The target is a polyketide cyclase from Bacteroidales.

Target sequence: MSKQITSKHAVIAKRPYEIYMAFTDMRNFVNFLPEDRKEGVTADFDSISGTVQGIRLGVKVVSRVPYSEIAFESTESPVNFSFRLHFDDAEGGEATDFHIDLEAQLGSMMGMMIGGKLREAVDKLVDTLADAAQGKFPEGFDPSKYGAGKF

Starting binder: SPLEIAILLLFVYLVLLVIVLSGNDEAARYFMESDDEDFRRFARNSYAAVKYVLNGDDDDEEVREALRYFRR

Structure prediction before any mutation:
């Protein structure tokens, strides 16, 4: 059963190209994992894959519209999925209207059980990402402990 | 930078979402056993939030903590 959702939109006070450049290189996703979780994770500009407790997980970029969108498809996964990140102009190009499209191929039982809840889960992700991109982290999260500051 | 951390949060959350959707919940402990306290807390709260949203079980203390962690 295919479940398709479009998330809520969130406005991020960064320009689309700033956000796009951070998300377009799959190696960035590995660079900030804790060292004890980097083992077995491989990435290049277009793809990332790894093993989590014997489960193979991977995605690859299948489309880029510079500064505007990036599309991904699963390469190895127990659930086949695809998603698209959108970085649209807001506030005359000084901010980003961000949202996510997601499609997942679920078993009939799981698809029926979750109903519309998949969108709610992705909406939570959008809110968290938008906050984090603007320096607003979940309660108690200390960003200074990550050797951040290169971007 | 905030964007670098946002990238990390996206990746971890999506992986946990896929793990829960596939019924492989035990694999989520891999992220929850990291030596990095903030990463563990994010992973634990993300897992609980995903389970809550997908299953609708809101009487679990873990779920209530996760909702507070994400400002809900």
């Amino acid at each position: 059963m295919s479940k398709q959702i479009t998330s809520k939109h969130a406005v991020i006070a960064k320009r689309p190209y700033e956000i796009y450049m951070a998300f377009t290189d799959m190696r960035n996703f590995v660079n900030f994992l804790p060292e004890d979780r980097k083992e077995g994770v491989t990435a290049d500009f277009d793809s990332i894959s790894g093993t989590v407790q014997g489960i193979r997980l991977g995605v690859k970029v299948v489309s880029r519209v510079p500064y505007s969108e990036i599309a991904f498809e699963s390469t190895e996964s127990p659930v086949n999925f695809s998603f698209r990140l959108h970085f649209d102009d807001a506030e005359g190009g000084e901010a980003t209207d961000f949202h996510i499209d997601l499609e997942a191929q679920l078993g009939s039982m799981m698809g029926m059980m979750i109903g519309g809840k998949l969108r709610e889960a992705v909406d939570k992700l959008v809110d968290t990402l938008a906050d984090a991109a603007q320096g607003k982290f979940p309660e108690g999260f200390d960003p200074s402990k990550y050797g951040a500051g290169k971007f | 930078s905030p964007l670098e951390i946002a990238i990390l949060l996206l990746f971890v959350y999506l992986v946990l979402l896929v793990i829960v959707l596939s019924g492989n919940d035990e694999a989520a402990r891999y992220f929850m056993e990291s030596d990095d306290e903030d990463f563990r807390r994010f992973a634990r709260n993300s897992y609980a939030a995903v389970k809550y949203v997908l299953n609708g079980d809101d009487d679990d203390e873990e779920v209530r903590e996760a909702l507070r962690y994400f400002r809900r």

All structures and binding effects described here were computed, and none was measured.

The first variant, L3N, was strongly disfavored by the calculation. In the binder's first helix, L3 had rested against target K14, E18, A22 and A133. Asparagine could not be placed reliably, so its contacts are unknown, but a polar amide was probably a poor substitute for leucine's nonpolar surface. The starting binder remained the parent sequence, the one on which the next variant was built.

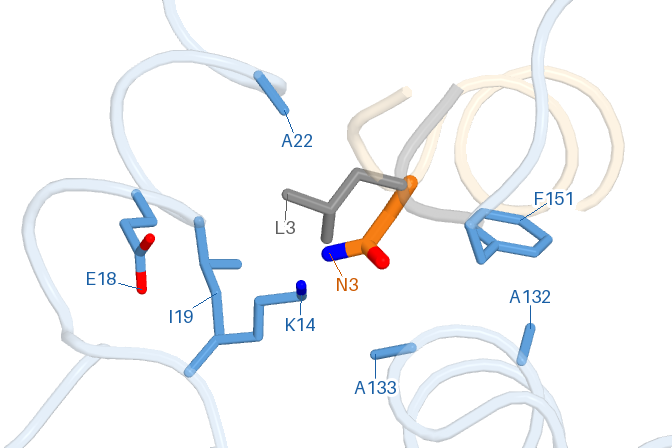
L3N near target K14, E18, A22 and A133, with the old side chain in gray, the new one in orange and target residues in blue. These views use one predicted model apiece and draw its polar contacts as dashes; the text follows the consensus of the predictions, so the two can differ.

With L54D, in the third helix, predicted binding was reduced. Leucine had lain against target I114 and K117, whereas aspartate held no lasting contact, even with a lysine nearby. Binder Y69 also lost its backbone hydrogen bond to target E139. The site seemed to offer the hydrocarbon stem of K117 more readily than its charge, and the mutation was dropped.

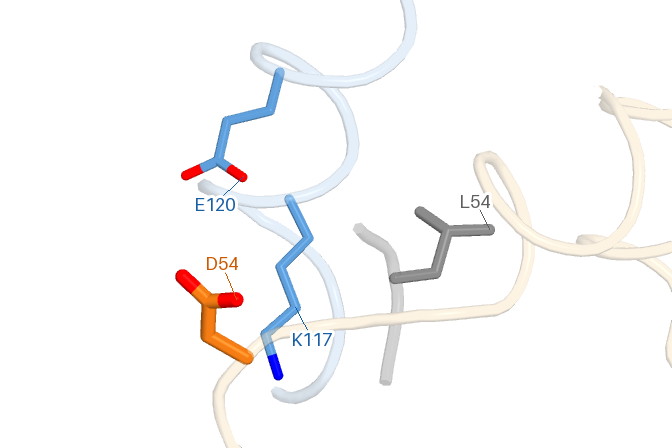
L54D beside target K117 and E120, with the old binder superimposed on the new pose.

The double variant L21K+R41L underperformed in silico and was set aside. Binder L21, late in the first helix, had touched target L106, and binder R41, in the third, had hydrogen-bonded to the backbone of target E139. Neither replacement could be positioned with confidence. Bringing a charge to a hydrophobic patch may have been costly, but the effects of the two mutations could not be separated.

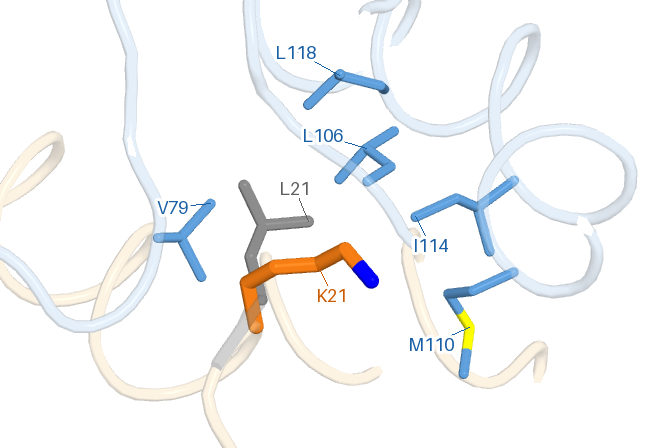
L21K among target V79, L106, M110, I114 and L118.

R41Q left predicted binding essentially unchanged. The shorter, neutral glutamine only grazed target E139, where arginine had made a hydrogen bond to the backbone. That bond therefore appeared dispensable, as can happen when water readily takes the place of either partner. The parent sequence kept R41.

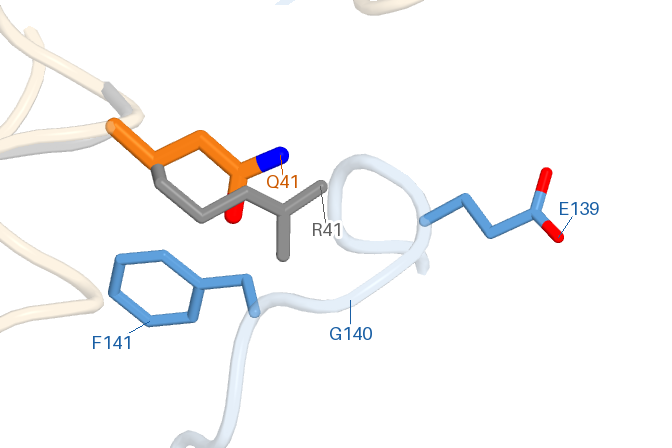
R41Q next to target E139, G140 and F141.

The calculation was largely indifferent to L54M, which was not adopted. Methionine preserved the contact with target I114, though not the one with K117. Set beside the aspartate result, this suggested that binder position 54 needed a nonpolar side chain able to reach I114, with some latitude in shape.

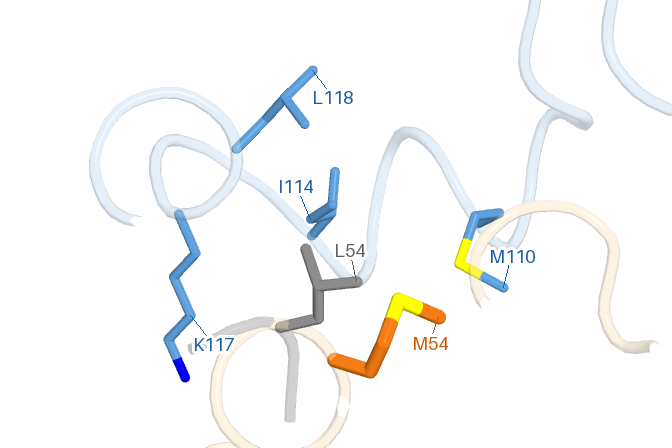
L54M with target M110, I114, K117 and L118.

When L9F+I19F was introduced into the first helix, the modelled interaction got stronger. Binder L9 had reached only target F141, but F9 also met T128, A132, F137 and P138, spreading its ring between a target helix and an aromatic loop. Binder I19 had merely brushed target V52, while F19 settled against V52, I55 and L57. Either ring could have helped by burying more nonpolar surface, and this variant alone could not apportion the gain. Both mutations entered the parent sequence.

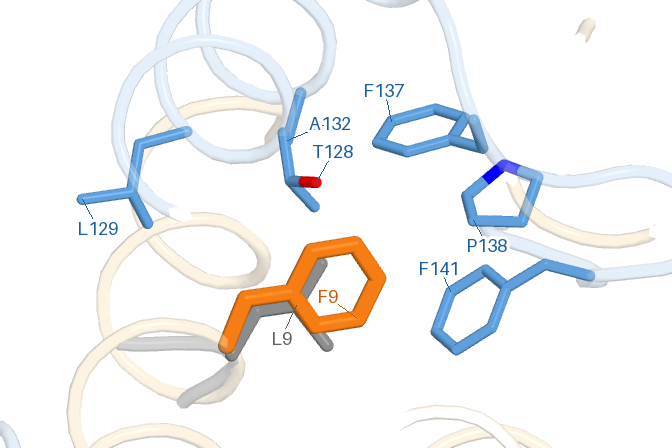
L9F among target T128, A132, F137, P138 and F141.

F19V performed about as well in silico as its parent sequence. Valine gave up the ring's contacts with target V52, I55 and L57 and formed no stable ones of its own. Since this cost so little, L9F was the likelier source of the preceding gain. F19 nevertheless stayed, as valine offered no clear advantage.

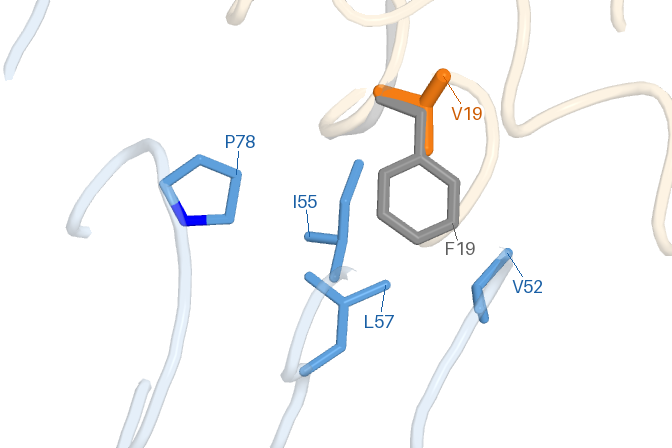
F19V facing target V52, I55, L57 and P78.

Y30D, in the second helix, was predicted to improve binding. Tyrosine had leaned on target R37, V52 and Q53, with its backbone hydrogen-bonded to R37. Aspartate touched only Q53 and formed a hydrogen bond with it, while the backbone of binder F31 took over the bond to R37. A small acidic group may have suited this polar, positively charged edge better than a bulky ring, although no salt bridge appeared. D30 was carried forward.

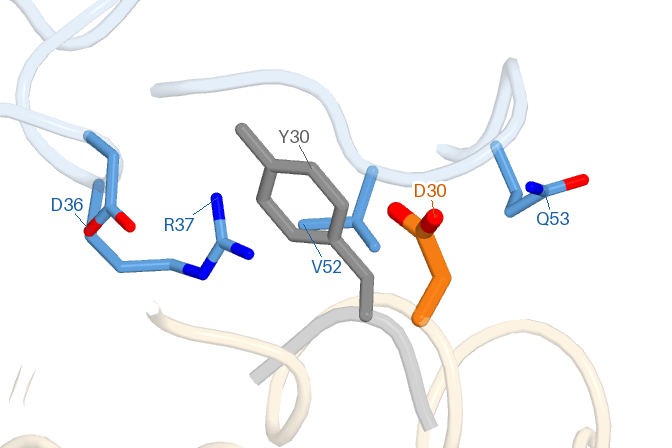
Y30D alongside target D36, R37, V52 and Q53.

N24H, in the loop after the first helix, made no appreciable difference to predicted binding. Histidine sat against target I55, as asparagine had. A salt bridge appeared elsewhere, between binder R72 and target D131, without evident benefit, and N24 was retained.

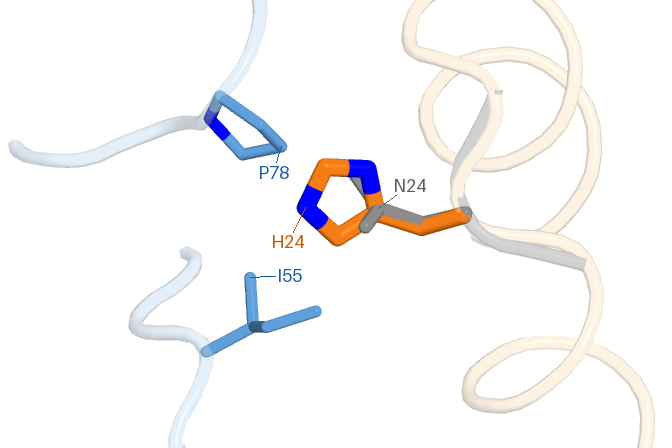
N24H near target I55 and P78.

After L21V, the modelled interaction was about as strong as before. Valine traded leucine's contact with target L106 for one with I114, staying on hydrophobic surface. Such tolerance was consistent with charge having been the difficulty in L21K+R41L, though it did not prove this. The parent sequence kept leucine.

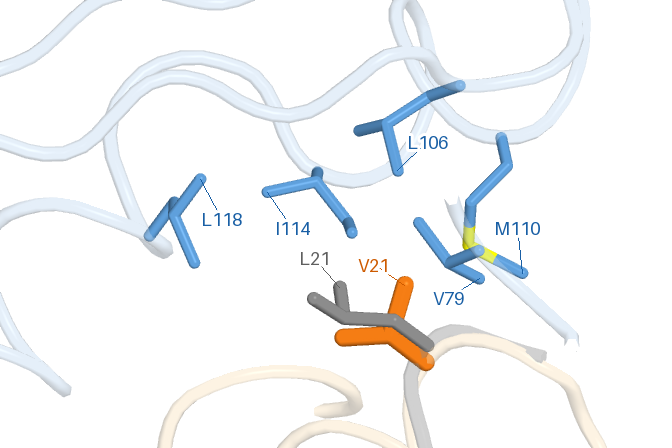
L21V with target V79, L106, M110, I114 and L118.

The calculation disfavored F31W+S34Y, which altered the second helix and the following loop. Tryptophan kept phenylalanine's contact with target V52 and extended onto R37 and Q53. Tyrosine lay against target P34 and R37 but lacked serine's hydrogen bond to target D36, and binder D30 lost its bond to target Q53. The added bulk may have disturbed the polar pairings along this edge. Neither mutation could be blamed individually, and neither was kept.

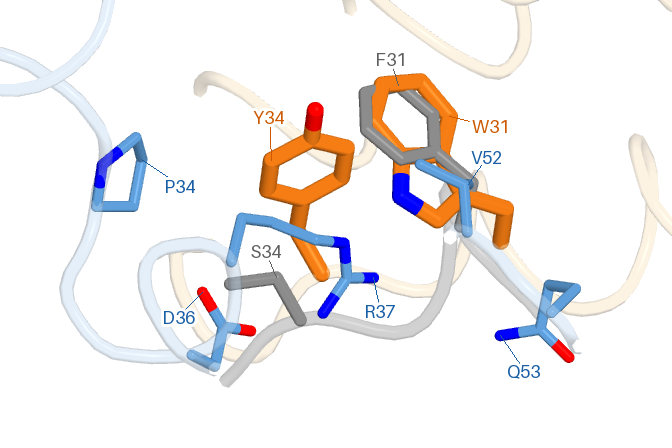
F31W+S34Y beside target P34, D36, R37, V52 and Q53.

Predicted binding was effectively unchanged by E4M, near the start of the first helix. Methionine touched target F32, as glutamate had, and also reached A22, while binder F31 lost its backbone bond to target R37. The negative charge did not seem essential, but the extra nonpolar contact brought no net gain, so E4 remained.

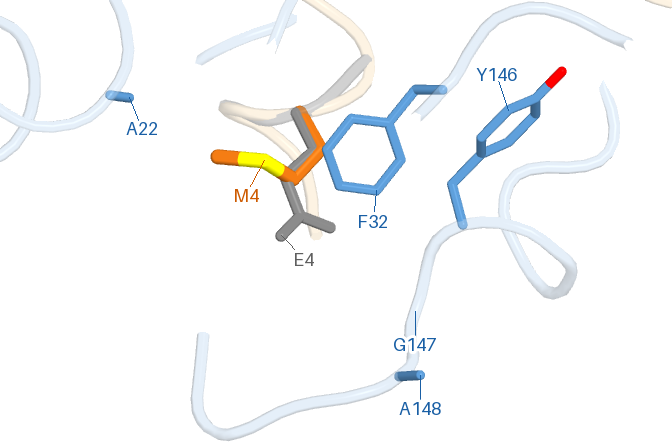
E4M near target A22, F32 and Y146.

A6S was neutral in the calculation and was not taken up. In the first helix, alanine had touched target F23. Serine instead met target A132 and A133 and hydrogen-bonded to the backbone of L129. Finding that partner may have offset the cost of placing a hydroxyl in largely nonpolar surroundings.

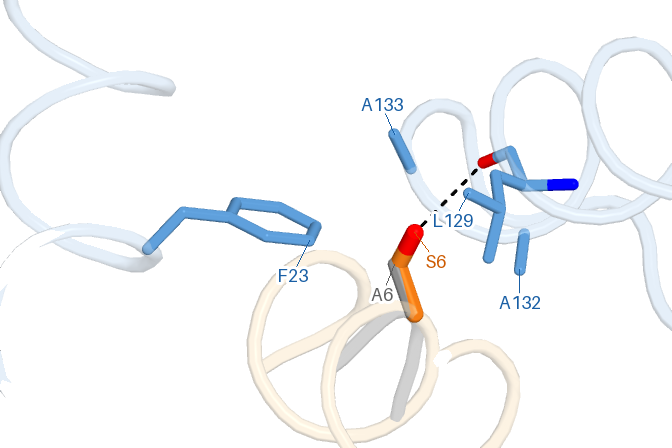
A6S among target F23, L129, A132 and A133.

The third-helix mutation V50L outperformed the parent sequence in silico and was incorporated. Valine had made no persistent contact, and leucine only just reached target A121. Binder L54 now also touched A121, and binder R72 formed a salt bridge with target D127, while binder L14 lost contact with target L125. The slight direct contact hardly explained the result; the longer side chain may have adjusted how the helices sat.

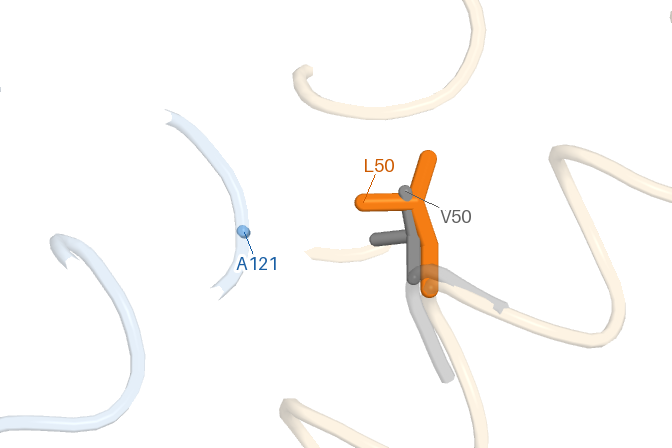
V50L next to target A121.

With A6L, the modelled interaction became neither clearly stronger nor weaker. Leucine added target L129, A132 and A133 to alanine's contact with F23. However, binder P2, L3 and L10 parted from target G135, A133 and L125, respectively. The larger residue apparently redistributed the packing without improving it, and alanine stayed.

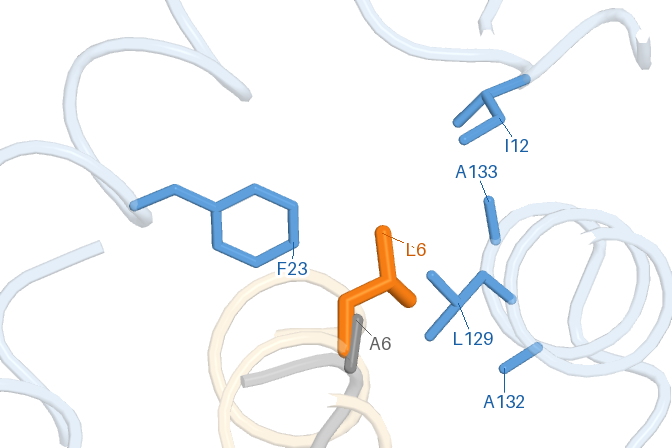
A6L with target F23, L129, A132 and A133.

F31W+L54V was predicted to impair binding and was discarded. Tryptophan kept the contacts of binder F31 and additionally lay against target R37. Valine lost leucine's contacts with target I114, K117 and A121, touching M110 instead. That loss echoed L54D and offered a plausible cause, but F31W had also been part of an earlier disfavored pair, so either mutation could have contributed.

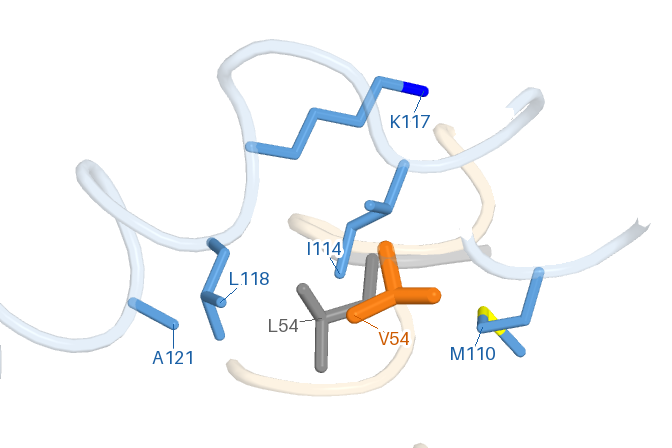
L54V among target M110, I114, K117 and A121.

For E4V+E33L, predicted binding stayed about level. Valine gave up glutamate's hydrogen bond to the backbone of target K150 and nestled against F32, Y146 and F151, perhaps an even exchange. Binder position 33, in a loop, bonded to target R37 through its backbone, which leucine could do as well as glutamate. The salt bridge from binder R72 to target D127 disappeared with no apparent net penalty. The parent sequence was left as it was.

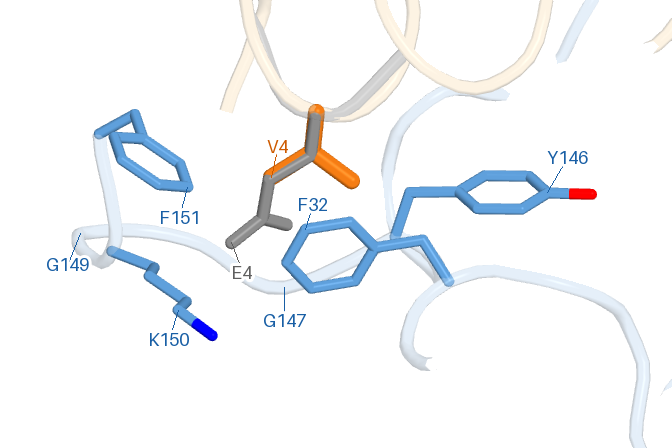
E4V beside target F32, Y146, K150 and F151.

F11I, in the middle of the first helix, was neither favored nor disfavored by the calculation. Phenylalanine had spanned target F29, L33 and I48, whereas isoleucine reached only F29. A smaller hydrophobic residue seemed sufficient, although the contacts did not show why the loss mattered so little. F11 was retained.

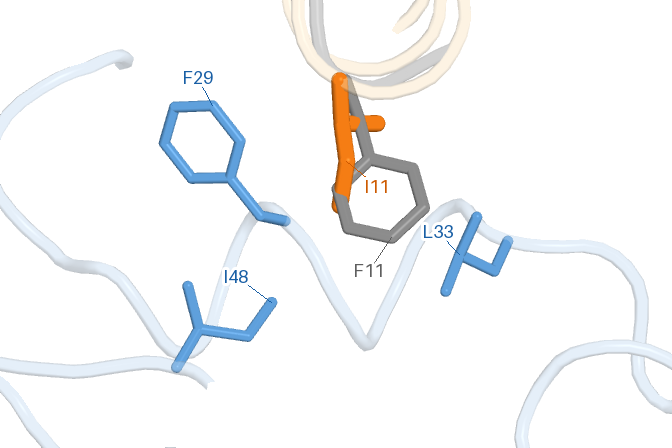
F11I facing target F29, L33 and I48.

The best design overall carried L9F+I19F+Y30D+V50L. Its predicted binding was greatly improved over that of the starting binder, and its interface was modelled with confidence.

Final binder: SPLEIAILFLFVYLVLLVFVLSGNDEAARDFMESDDEDFRRFARNSYAALKYVLNGDDDDEEVREALRYFRR

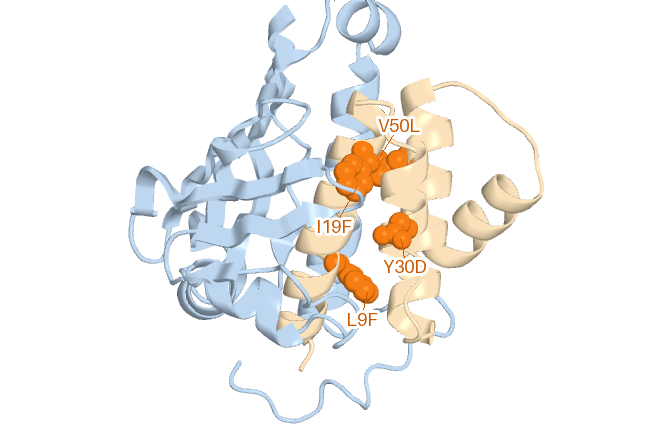
The final complex, with the target in pale blue, the binder in pale orange and the side chains that differ from the start as orange spheres.

Against this target, the predictions favor a long hydrophobic first helix. Binder L3, I7 and L10 covered the surface around target A22, F23 and F29, though of these only L3 was varied, and making it asparagine caused the largest predicted loss. An aromatic ring appears preferable at binder position 9, between target T128, A132, P138 and F141, an inference from a paired mutation and its follow-up. In the third helix, the calculations favor leucine at position 50, and leucine or methionine at position 54 to reach target I114. At the polar edge near target R37 and Q53, they prefer aspartate to tyrosine at binder position 30.

Binder positions 4, 6, 11, 19, 24 and 33 tolerated the replacements tried, as did position 21 with valine and position 41 with glutamine, so added contact alone was a poor guide to predicted binding. The predictions argue against replacing the leucines at positions 3 and 54 with short polar or charged residues. With less certainty, because these were tested only in pairs, they also discourage lysine at 21 together with leucine at 41, and tryptophan at 31 together with either tyrosine at 34 or valine at 54.